The target is the pyrroline-5-carboxylate reductase catalytic N-terminal domain-containing protein from Nitrososphaerota.

Target sequence: MIGERFIAILGGTAGLGRALALRLTKAGRRVIIGSRDAERAARVAEEVNRIIGGVFAVGDLNEASAAKADLVFFAVPFPGLFQLAKNVKHVMKTGSIAVSCVVPLESDLGGGPEYLEPSSGSAAEALQAILGDGVKVVSALTYIPANALEDLDSPVDCDVVVCGEKEASREVMEVLSLIKGVRPLYAGGLKYSRITERLTVLLIRLNRQYNSDRVGVRFTYI

Starting nanobody: QVQLVESGGGLVQAGGSLRLSCAASGYTSDITLMGWFRQAPGKEREGVAAMDLIMGYTLYADSVKGRFTISRDKGKNTVYLQMDSLKPEDTATYYCAAVTLKDDHNVYVHWGQGTQVTVSS

The two are predicted to dock like this:
């Protein structure tokens, strides 16, 4: 069935990945929740289906999930990105799209909420280099408040800046538009992920300053 | 089960150089990333540099880019921090950190005991 293509969410058992799975399945899309542990992935998929009231999610190992989808979200913390990318690079379909949701933060290493600039320029650019030319990397969701995504009863009050190859980014933006309240905005090539990954730091600081857990971004006059 | 041993700290004049090393031992096969943090008296601990041990990408804080270089021994979990063009504001205790994955979303961070770097003007 043409409308039954799976979206894979690698690292989809908790955090941003689980929140994204809930939002996309609520919008009627089928997802494969990827994990290092197939049984955990299956349990989380069943939980998602129970919450949404349908059969939209399945769970599998990350590699198997990546192999079955044309659109693959990388929703893991930075220290796990490179091993995951290495593990899936040879099983991802040629012409598929990888979405990098990853930000290289000091907090992933036990520090504060500051950015550590990778030698590639950004985490998304490193992912593109590892996956090679057969997969287009798009950067998105790097600063979106996961707590707002999890709150399924409310629209997500956040614009999402998308960076990458233009046609791949258009496909990602169409999917992100299914999330109520999200307005995707195309900002150009993947190098601009250097900026959007860093925007996460500003939002973390604002969350702390104003005792919020869901500071978002709206760009005006667009 | 991961043990980190730092060495190479000391006193140096501004503009000088030092090379820190950190050797990881124990159950090191699961380490995905190693790096350096620093903490000056009265300041928060801050990241300095890190290296991904899977693909070899390096990461740097803005304050040290162009002056510090992280590198590693081939085949072993030892990383080095070459610190050039040192400034008095680089004075701190430098800590080695190693990261292992706990699950899809969480990590364990293992810390060394630290080595003092003092840069005099």
């Amino acid at each position: 069935m043409i409308g039954e293509r799976f979206i894979a969410i690698l690292g989809g058992t908790a955090g941003l990945g689980r929140a994204l799975a809930l939002r996309l399945t609520k919008a009627g899309r089928r997802v494969i929740i990827g994990s290092r542990d197939a049984e955990r992935a299956a349990r989380v998929a069943e939980e998602v289906n129970r919450i949404i009231g349908g059969v939209f999610a399945v769970g599998d190992l990350n590699e198997a999930s990546a192999a079955k989808a044309d659109l693959v979200f990388f929703a893991v913390p930075f220290p796990g990105l490179f091993q995951l990318a290495k593990n899936v690079k040879h099983v991802m379909k040629t012409g598929s799209i990888a979405v990098s949701c990853v930000v290289p933060l000091e907090s992933d290493l036990g520090g504060g909420p500051e950015y550590l600039e990778p030698s590639s320029g950004s985490a998304a650019e490193a992912l593109q280099a590892i996956l090679g030319d057969g997969v287009k990397v798009v950067s998105a969701l790097t600063y979106i408040p996961a707590n707002a995504l999890e709150d399924l009863d409310s629209p997500v009050d956040c614009d999402v800046v998308v960076c990458g190859e233009k046609e791949a980014s258009r496909e990602v933006m169409e999917v992100l538009s299914l999330i109520k309240g999200v307005r995707p905005l195309y900002a150009g090539g993947l190098k601009y992920s250097r900026i959007t990954e860093r925007l996460t730091v500003l939002l973390i600081r604002l969350n702390r300053q104003y005792n919020s857990d869901r500071v978002g971004v709206r760009f005006t006059y667009i | 089960q991961v043990q980190l041993v730092e060495s190479g700290g000391g006193l140096v004049q501004a503009g000088g150089s030092l090379r820190l090393s950190c050797a990881a031992s124990g159950y090191t096969s699961d380490i995905t990333l190693m790096g350096w943090f620093r903490q000056a008296p009265g300041k928060e601990r801050e990241g300095v540099a890190a290296m991904d041990l899977i693909m070899g990408y390096t990461l740097y804080a803005d304050s040290v880019k162009g002056r510090f270089t992280i590198s590693r021994d081939k085949g072993k979990n030892t990383v080095y921090l070459q610190m050039d063009s040192l400034k008095p504001e680089d004075t701190a205790t430098y800590y080695c950190a190693a990261v292992t994955l706990k699950d899809d979303h969480n990590v364990y961070v293992h810390w060394g005991q630290g080595t003092q770097v003092t840069v005099s003007s």

All structures and binding effects here are model predictions rather than measurements, so experiments could tell a different story.

## D52S in CDR2

Is D52S bad news for predicted binding? Yes, it is. The binder's Asp52 rests against the target's Phe82, and serine keeps that contact. Its smaller size may make for a poorer fit, though contacts also shift in CDR3, leaving the cause uncertain. The starting design remains the template, the best design so far, on which the next mutant is built.

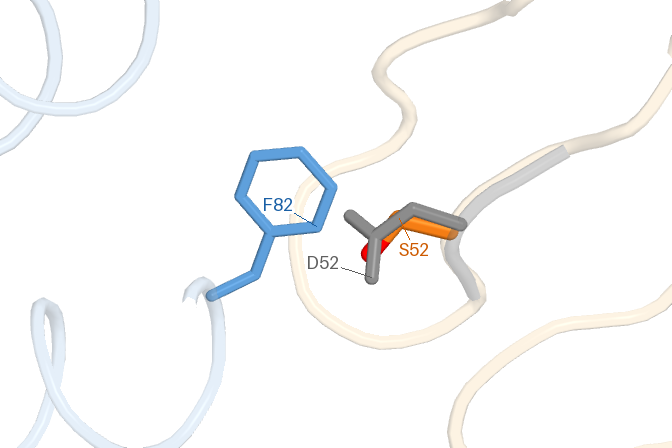
D52S beside the target's Phe82, with the old side chain in gray, the new one in orange and the target in blue. Throughout, dashed lines are the polar contacts of just the one model drawn; the text follows the consensus of the predictions, so the two can differ.

## Y57F in CDR2

Is the Y57F mutant predicted to bind better than the template, worse, or the same? Better. Both rings sit against the target's Phe82, Ser120, Ala126 and Ile130. Tyrosine's hydroxyl makes no hydrogen bond to this largely nonpolar patch, so removing it probably makes the ring easier to bury. Phe57 joins the template.

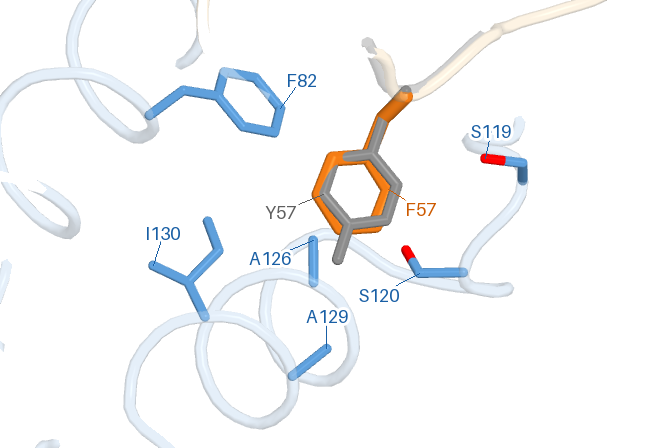
Y57F among the target's Phe82, Ser120, Ala126 and Ile130.

## T58I in CDR2

Would one expect T58I to weaken binding? Yes, weaker binding is predicted. The binder's Thr58 hydrogen-bonds to the target's Ser119 through its backbone, and isoleucine does the same. The contacts don't explain the loss, and Thr58 stays.

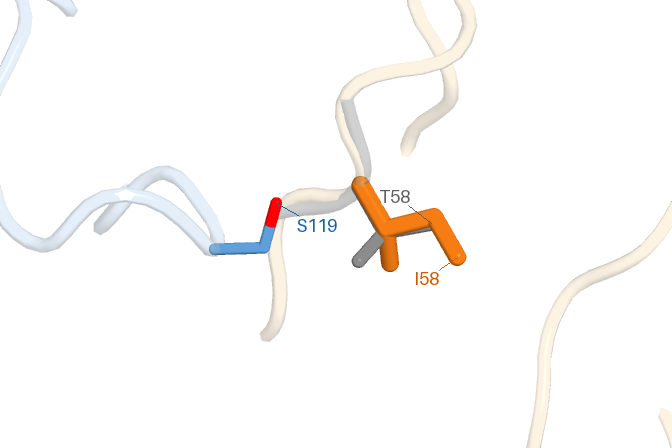
T58I next to the target's Ser119.

## T32S in CDR1

Does T32S make a stronger or weaker predicted binder? Neither; it is comparable to before. Serine keeps the hydroxyl, and with it the hydrogen bond to the backbone of the target's Pro79, so threonine's methyl group seems to add little. The template is unchanged.

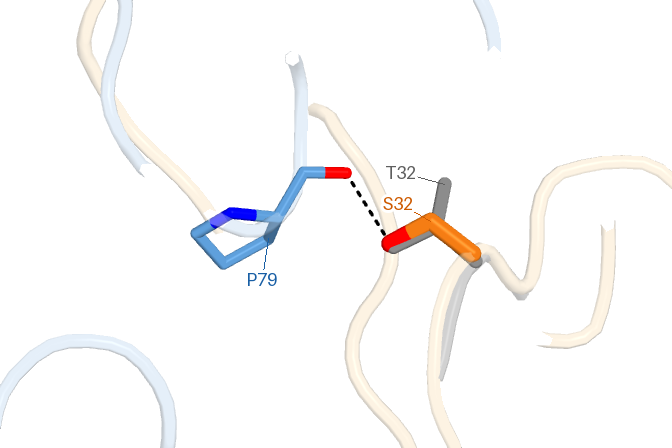
T32S beside the target's Pro79.

## V109E in CDR3

Would V109E be a gain or a loss for modelled binding? Neither one. The binder's Val109 lies against the target's Leu109 and Gly110, as does glutamate. Perhaps its carbon stem supplies the contact while its charge stays in water. The replacement is not kept.

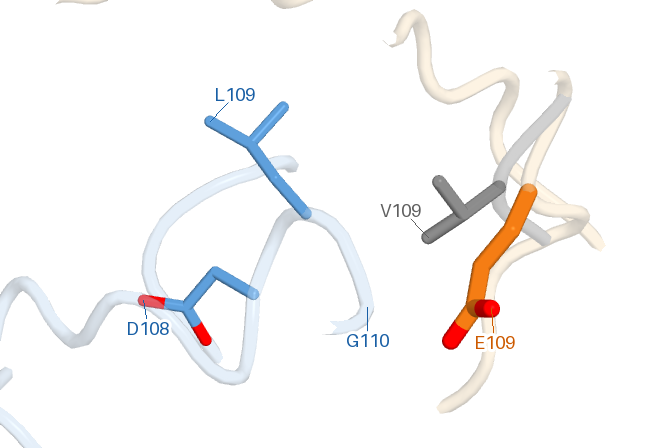
V109E near the target's Asp108, Leu109 and Gly110.

## L101D in CDR3

Is the nanobody predicted to bind better with L101D? No, far worse. Aspartate keeps leucine's backbone hydrogen bond to the target's Arg36 and even adds a salt bridge to it, while the binder's Leu33 loses touch with the target's Pro79. A likely explanation is that stripping water from the new charge costs more than the salt bridge returns. Leu101 stays.

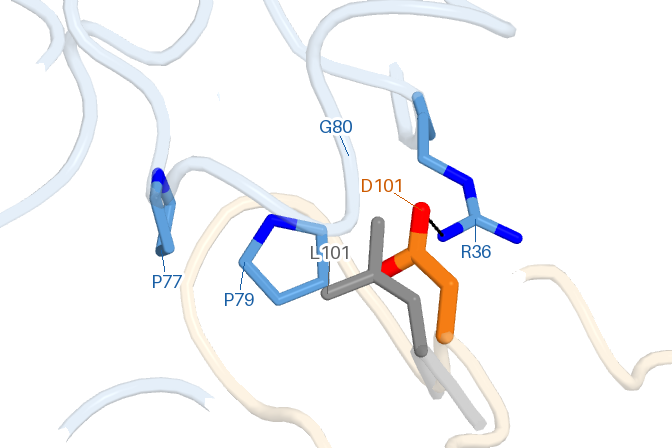
L101D with the target's Arg36, Pro77, Pro79 and Gly80.

## K102I+V107S in CDR3

Is K102I+V107S bad news for computed binding? No, it's good news. Binder position 102 only grazes the target's Arg36, whether as lysine or isoleucine. The binder's Val107 leans on the target's Pro77 and Pro79, whereas serine just brushes Pro79. Elsewhere, the binder's Leu33 gains contact with the target's Phe78.

Removing a positive charge near an arginine may help, or the smaller serine may let the loops settle. Neither replacement is tested alone, so neither can claim the credit. Both enter the template.

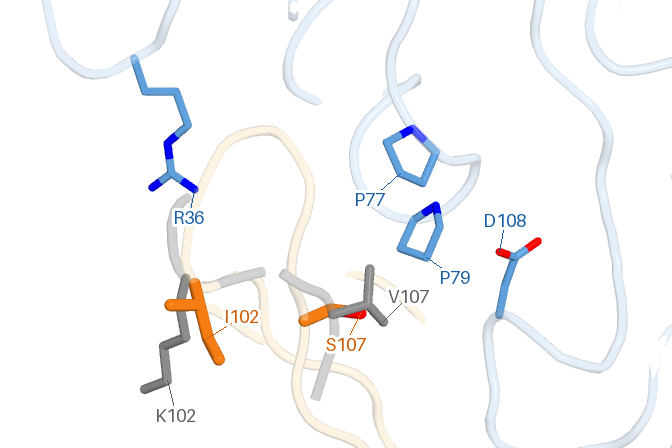
K102I+V107S with the target's Arg36, Pro77, Pro79 and Asp108.

## D52R in CDR2

Does D52R leave predicted binding better, worse, or the same? Far worse. The binder's Asp52 touches the target's Phe82, but the mutant cannot be placed on the target with confidence, so its contacts are unknown. A long, positive side chain may simply not fit here. Asp52 is retained.

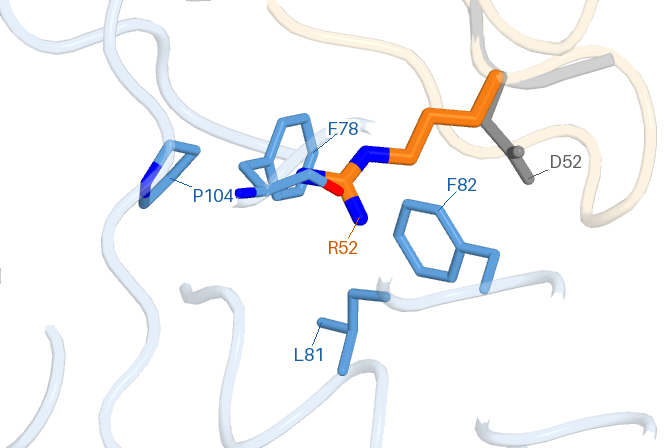
D52R laid onto the template's pose, near the target's Phe78, Leu81, Phe82 and Pro104.

## L33I+M55I in CDR1 and CDR2

Should we anticipate that L33I+M55I binds less well than the template? Yes, weaker binding is expected. Binder position 33 still meets the target's Phe78, Pro79 and Leu109, and position 55 still meets its Phe82, Lys86 and Ile130. However, the binder's Phe57 loses contact with the target's Ser120. Isoleucine branches close to the backbone and may fit less snugly at either site. The pair is dropped.

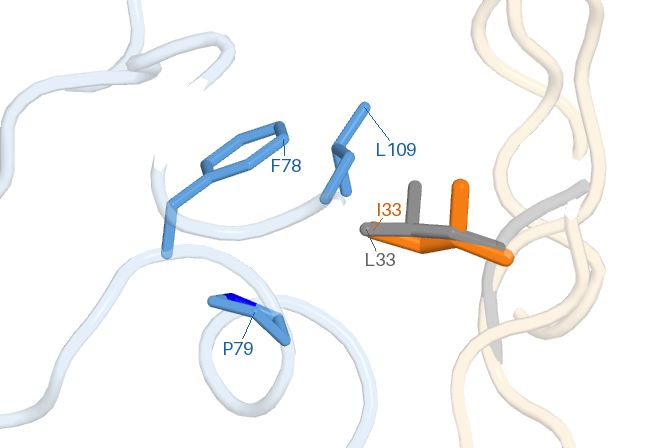
L33I against the target's Phe78, Pro79 and Leu109.

## V109I in CDR3

With V109I, would you call the modelled binder stronger or weaker? Neither; it is much as before. Like valine, isoleucine touches the target's Leu109 and Gly110, so the extra carbon finds no new partner. The binder's Leu33 also slips away from the target's Leu109. The template keeps valine.

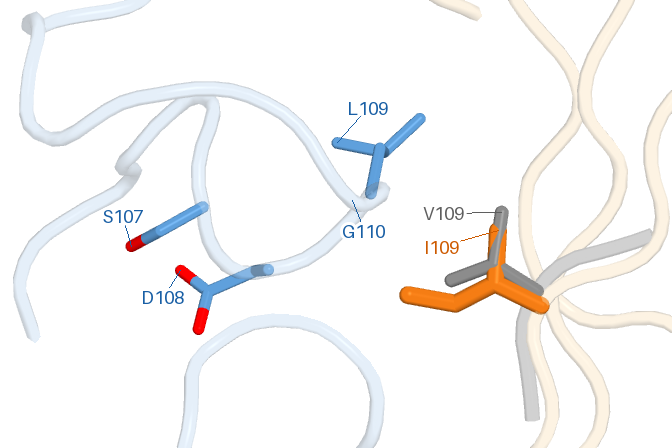
V109I beside the target's Ser107, Asp108, Leu109 and Gly110.

## T58R in CDR2

Is T58R a predicted gain or a loss? Neither one. The backbone hydrogen bonding to the target's Ser119 survives. Since arginine is tolerated and isoleucine is not, this position may prefer a polar side chain that is comfortable in water. Thr58 remains.

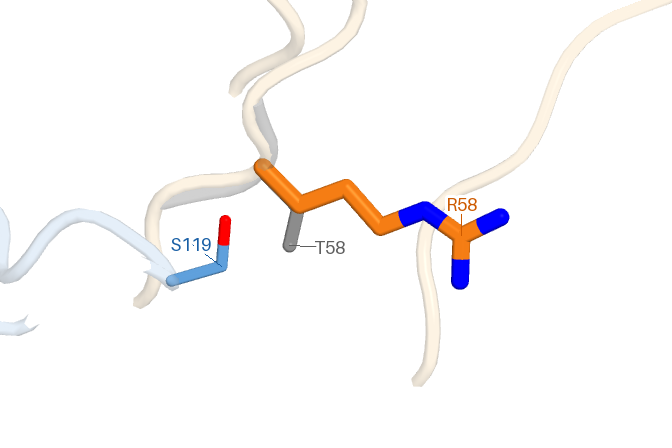
T58R next to the target's Ser119.

## V99E in CDR3

Does V99E improve computed binding? No, it makes it far worse. The binder's Val99 nestles against the target's Pro79 and Leu109, while glutamate keeps only Pro79. It probably brings an unpaired charge into a greasy part of the interface. Val99 stays.

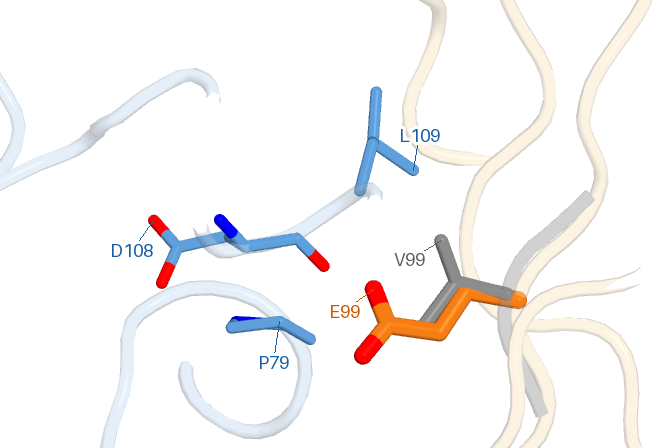
V99E with the target's Pro79, Asp108 and Leu109.

## M55F in CDR2

Does M55F spell bad news for predicted binding? No, good news. Phenylalanine touches the same target residues as methionine: Phe82, Lys86 and Ile130. A broad, rigid ring plausibly covers them better than a flexible chain. A salt bridge also appears between the binder's Asp103 and the target's Arg40, and may contribute. Phe55 joins the template.

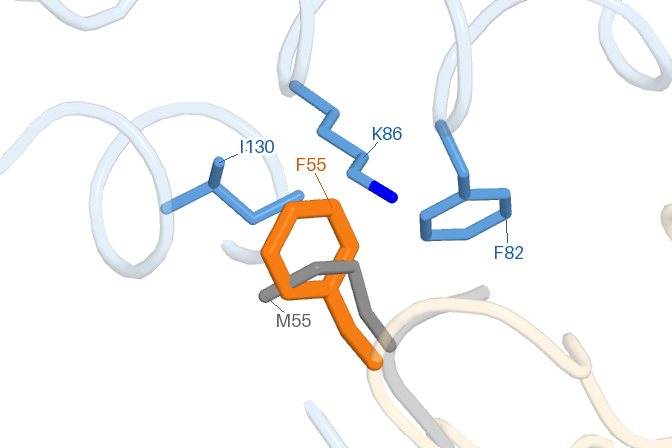
M55F against the target's Phe82, Lys86 and Ile130.

## F55I in CDR2

Is the F55I mutant a better, worse, or equal binder in the prediction? Worse. Isoleucine holds on to the target's Phe82 and Ile130 but no longer reaches Lys86. Being hydrophobic is apparently not enough here, and reach or shape seems to matter too. Phe55 is kept.

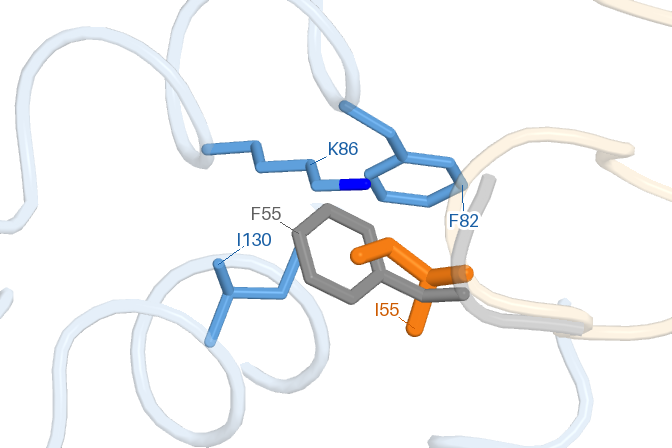
F55I with the target's Phe82, Lys86 and Ile130.

## I54E+D104L in CDR2 and CDR3

Would one anticipate weaker binding from I54E+D104L? Yes, that is the prediction. The binder's Ile54 lies against the target's Phe82, Gln83 and Lys86; glutamate keeps only Lys86, forming a salt bridge with it. The binder's Asp104 hydrogen-bonds to the target's Ser35, Asn62 and Arg36 backbone; leucine gives up those bonds and lies against Arg36, Val76, Gly80 and Leu84.

One replacement trades packing for charge, and the other trades hydrogen bonds for packing. Either could be responsible, and neither is kept.

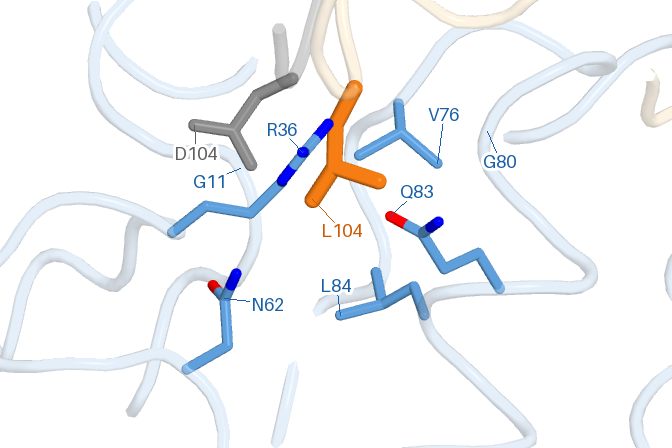
D104L among the target's Gly11, Arg36, Asn62, Val76, Gly80 and Leu84.

## T32I in CDR1

Would T32I give a stronger or weaker binder? Neither; the prediction is comparable to before. Isoleucine swaps the hydrogen bond to the backbone of the target's Pro79 for nonpolar contact with that residue. The binder's Leu33 and Val99 both lose Pro79, and Val99 also loses the target's Leu109, so gains and losses may cancel. Thr32 stays.

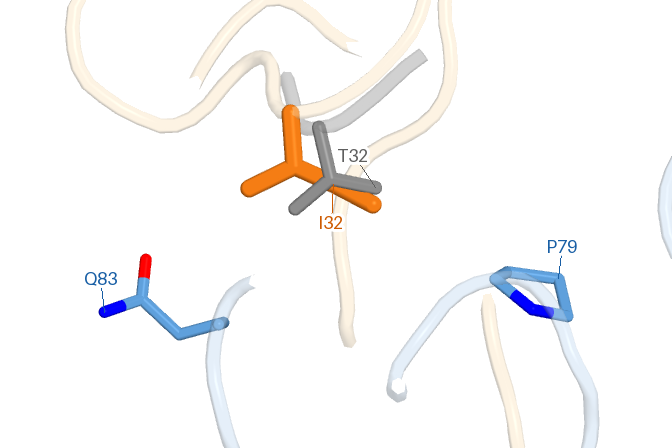
T32I near the target's Pro79 and Gln83.

## T32R+L101F in CDR1 and CDR3

Would T32R+L101F be a gain or a loss for modelled binding? A large loss. The binder's Arg32 hydrogen-bonds to the target's Gln83 instead of the Pro79 backbone. Its Phe101 touches the target's Pro79 and Gly80, as leucine does, while its His105 loses contact with the target's Pro77. Two bulkier side chains may crowd this area, though their effects can't be separated. The template stands.

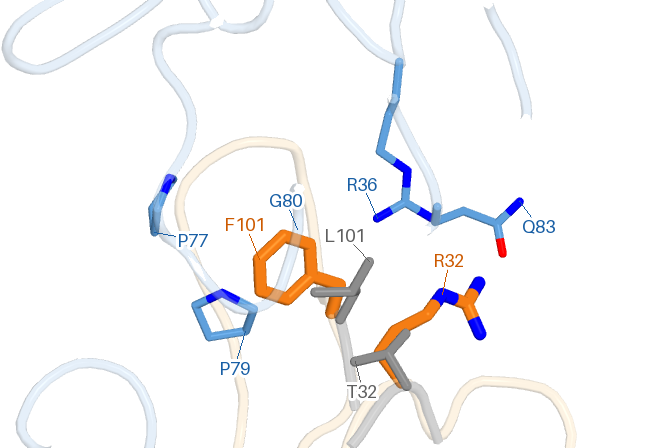
T32R+L101F with the target's Arg36, Pro77, Pro79, Gly80 and Gln83.

## What this target wants

The best design carries M55F+Y57F+K102I+V107S. It is predicted to bind far better than the starting nanobody, and its interface is modelled with confidence.

Final sequence: QVQLVESGGGLVQAGGSLRLSCAASGYTSDITLMGWFRQAPGKEREGVAAMDLIFGFTLYADSVKGRFTISRDKGKNTVYLQMDSLKPEDTATYYCAAVTLIDDHNSYVHWGQGTQVTVSS

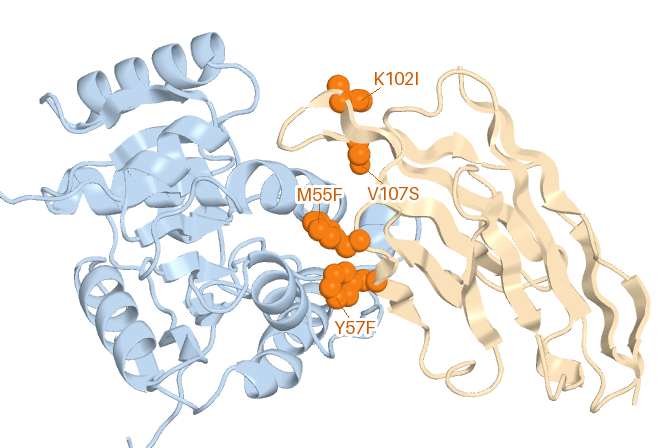
The final complex, with the target in pale blue, the binder in pale orange and the side chains that differ from the start as orange spheres.

The predictions favor nonpolar aromatic rings at binder positions 55 and 57, covering the target's Phe82 and Ile130, with Ile54 alongside. At nearby position 52, aspartate does better than serine or arginine. Around the target's Pro79, they favor keeping the binder's medium-sized hydrophobic residues Leu33, Val99 and Leu101. Ile102 and Ser107 are favored as a pair.

Polar contacts complete the modelled interface. The binder's Asp104 and His105 hydrogen-bond around the target's Ser35 and Gly11, while the backbones of its Thr58 and Tyr60 pair with the target's Ser119 and Glu117. The binder has some freedom, without predicted gain, at position 32 (serine or isoleucine), 58 (arginine) and 109 (glutamate or isoleucine).

The predictions argue most strongly against acidic residues at binder positions 99 and 101, arginine at 52, and the bulky pairing of Arg32 with Phe101. They also disfavor isoleucine at 55 or 58. Both mutants that swap a hydrophobic side chain for a salt bridge fare worse, so the predictions favor covering this target's nonpolar patches closely while preserving the hydrogen bonds already in place.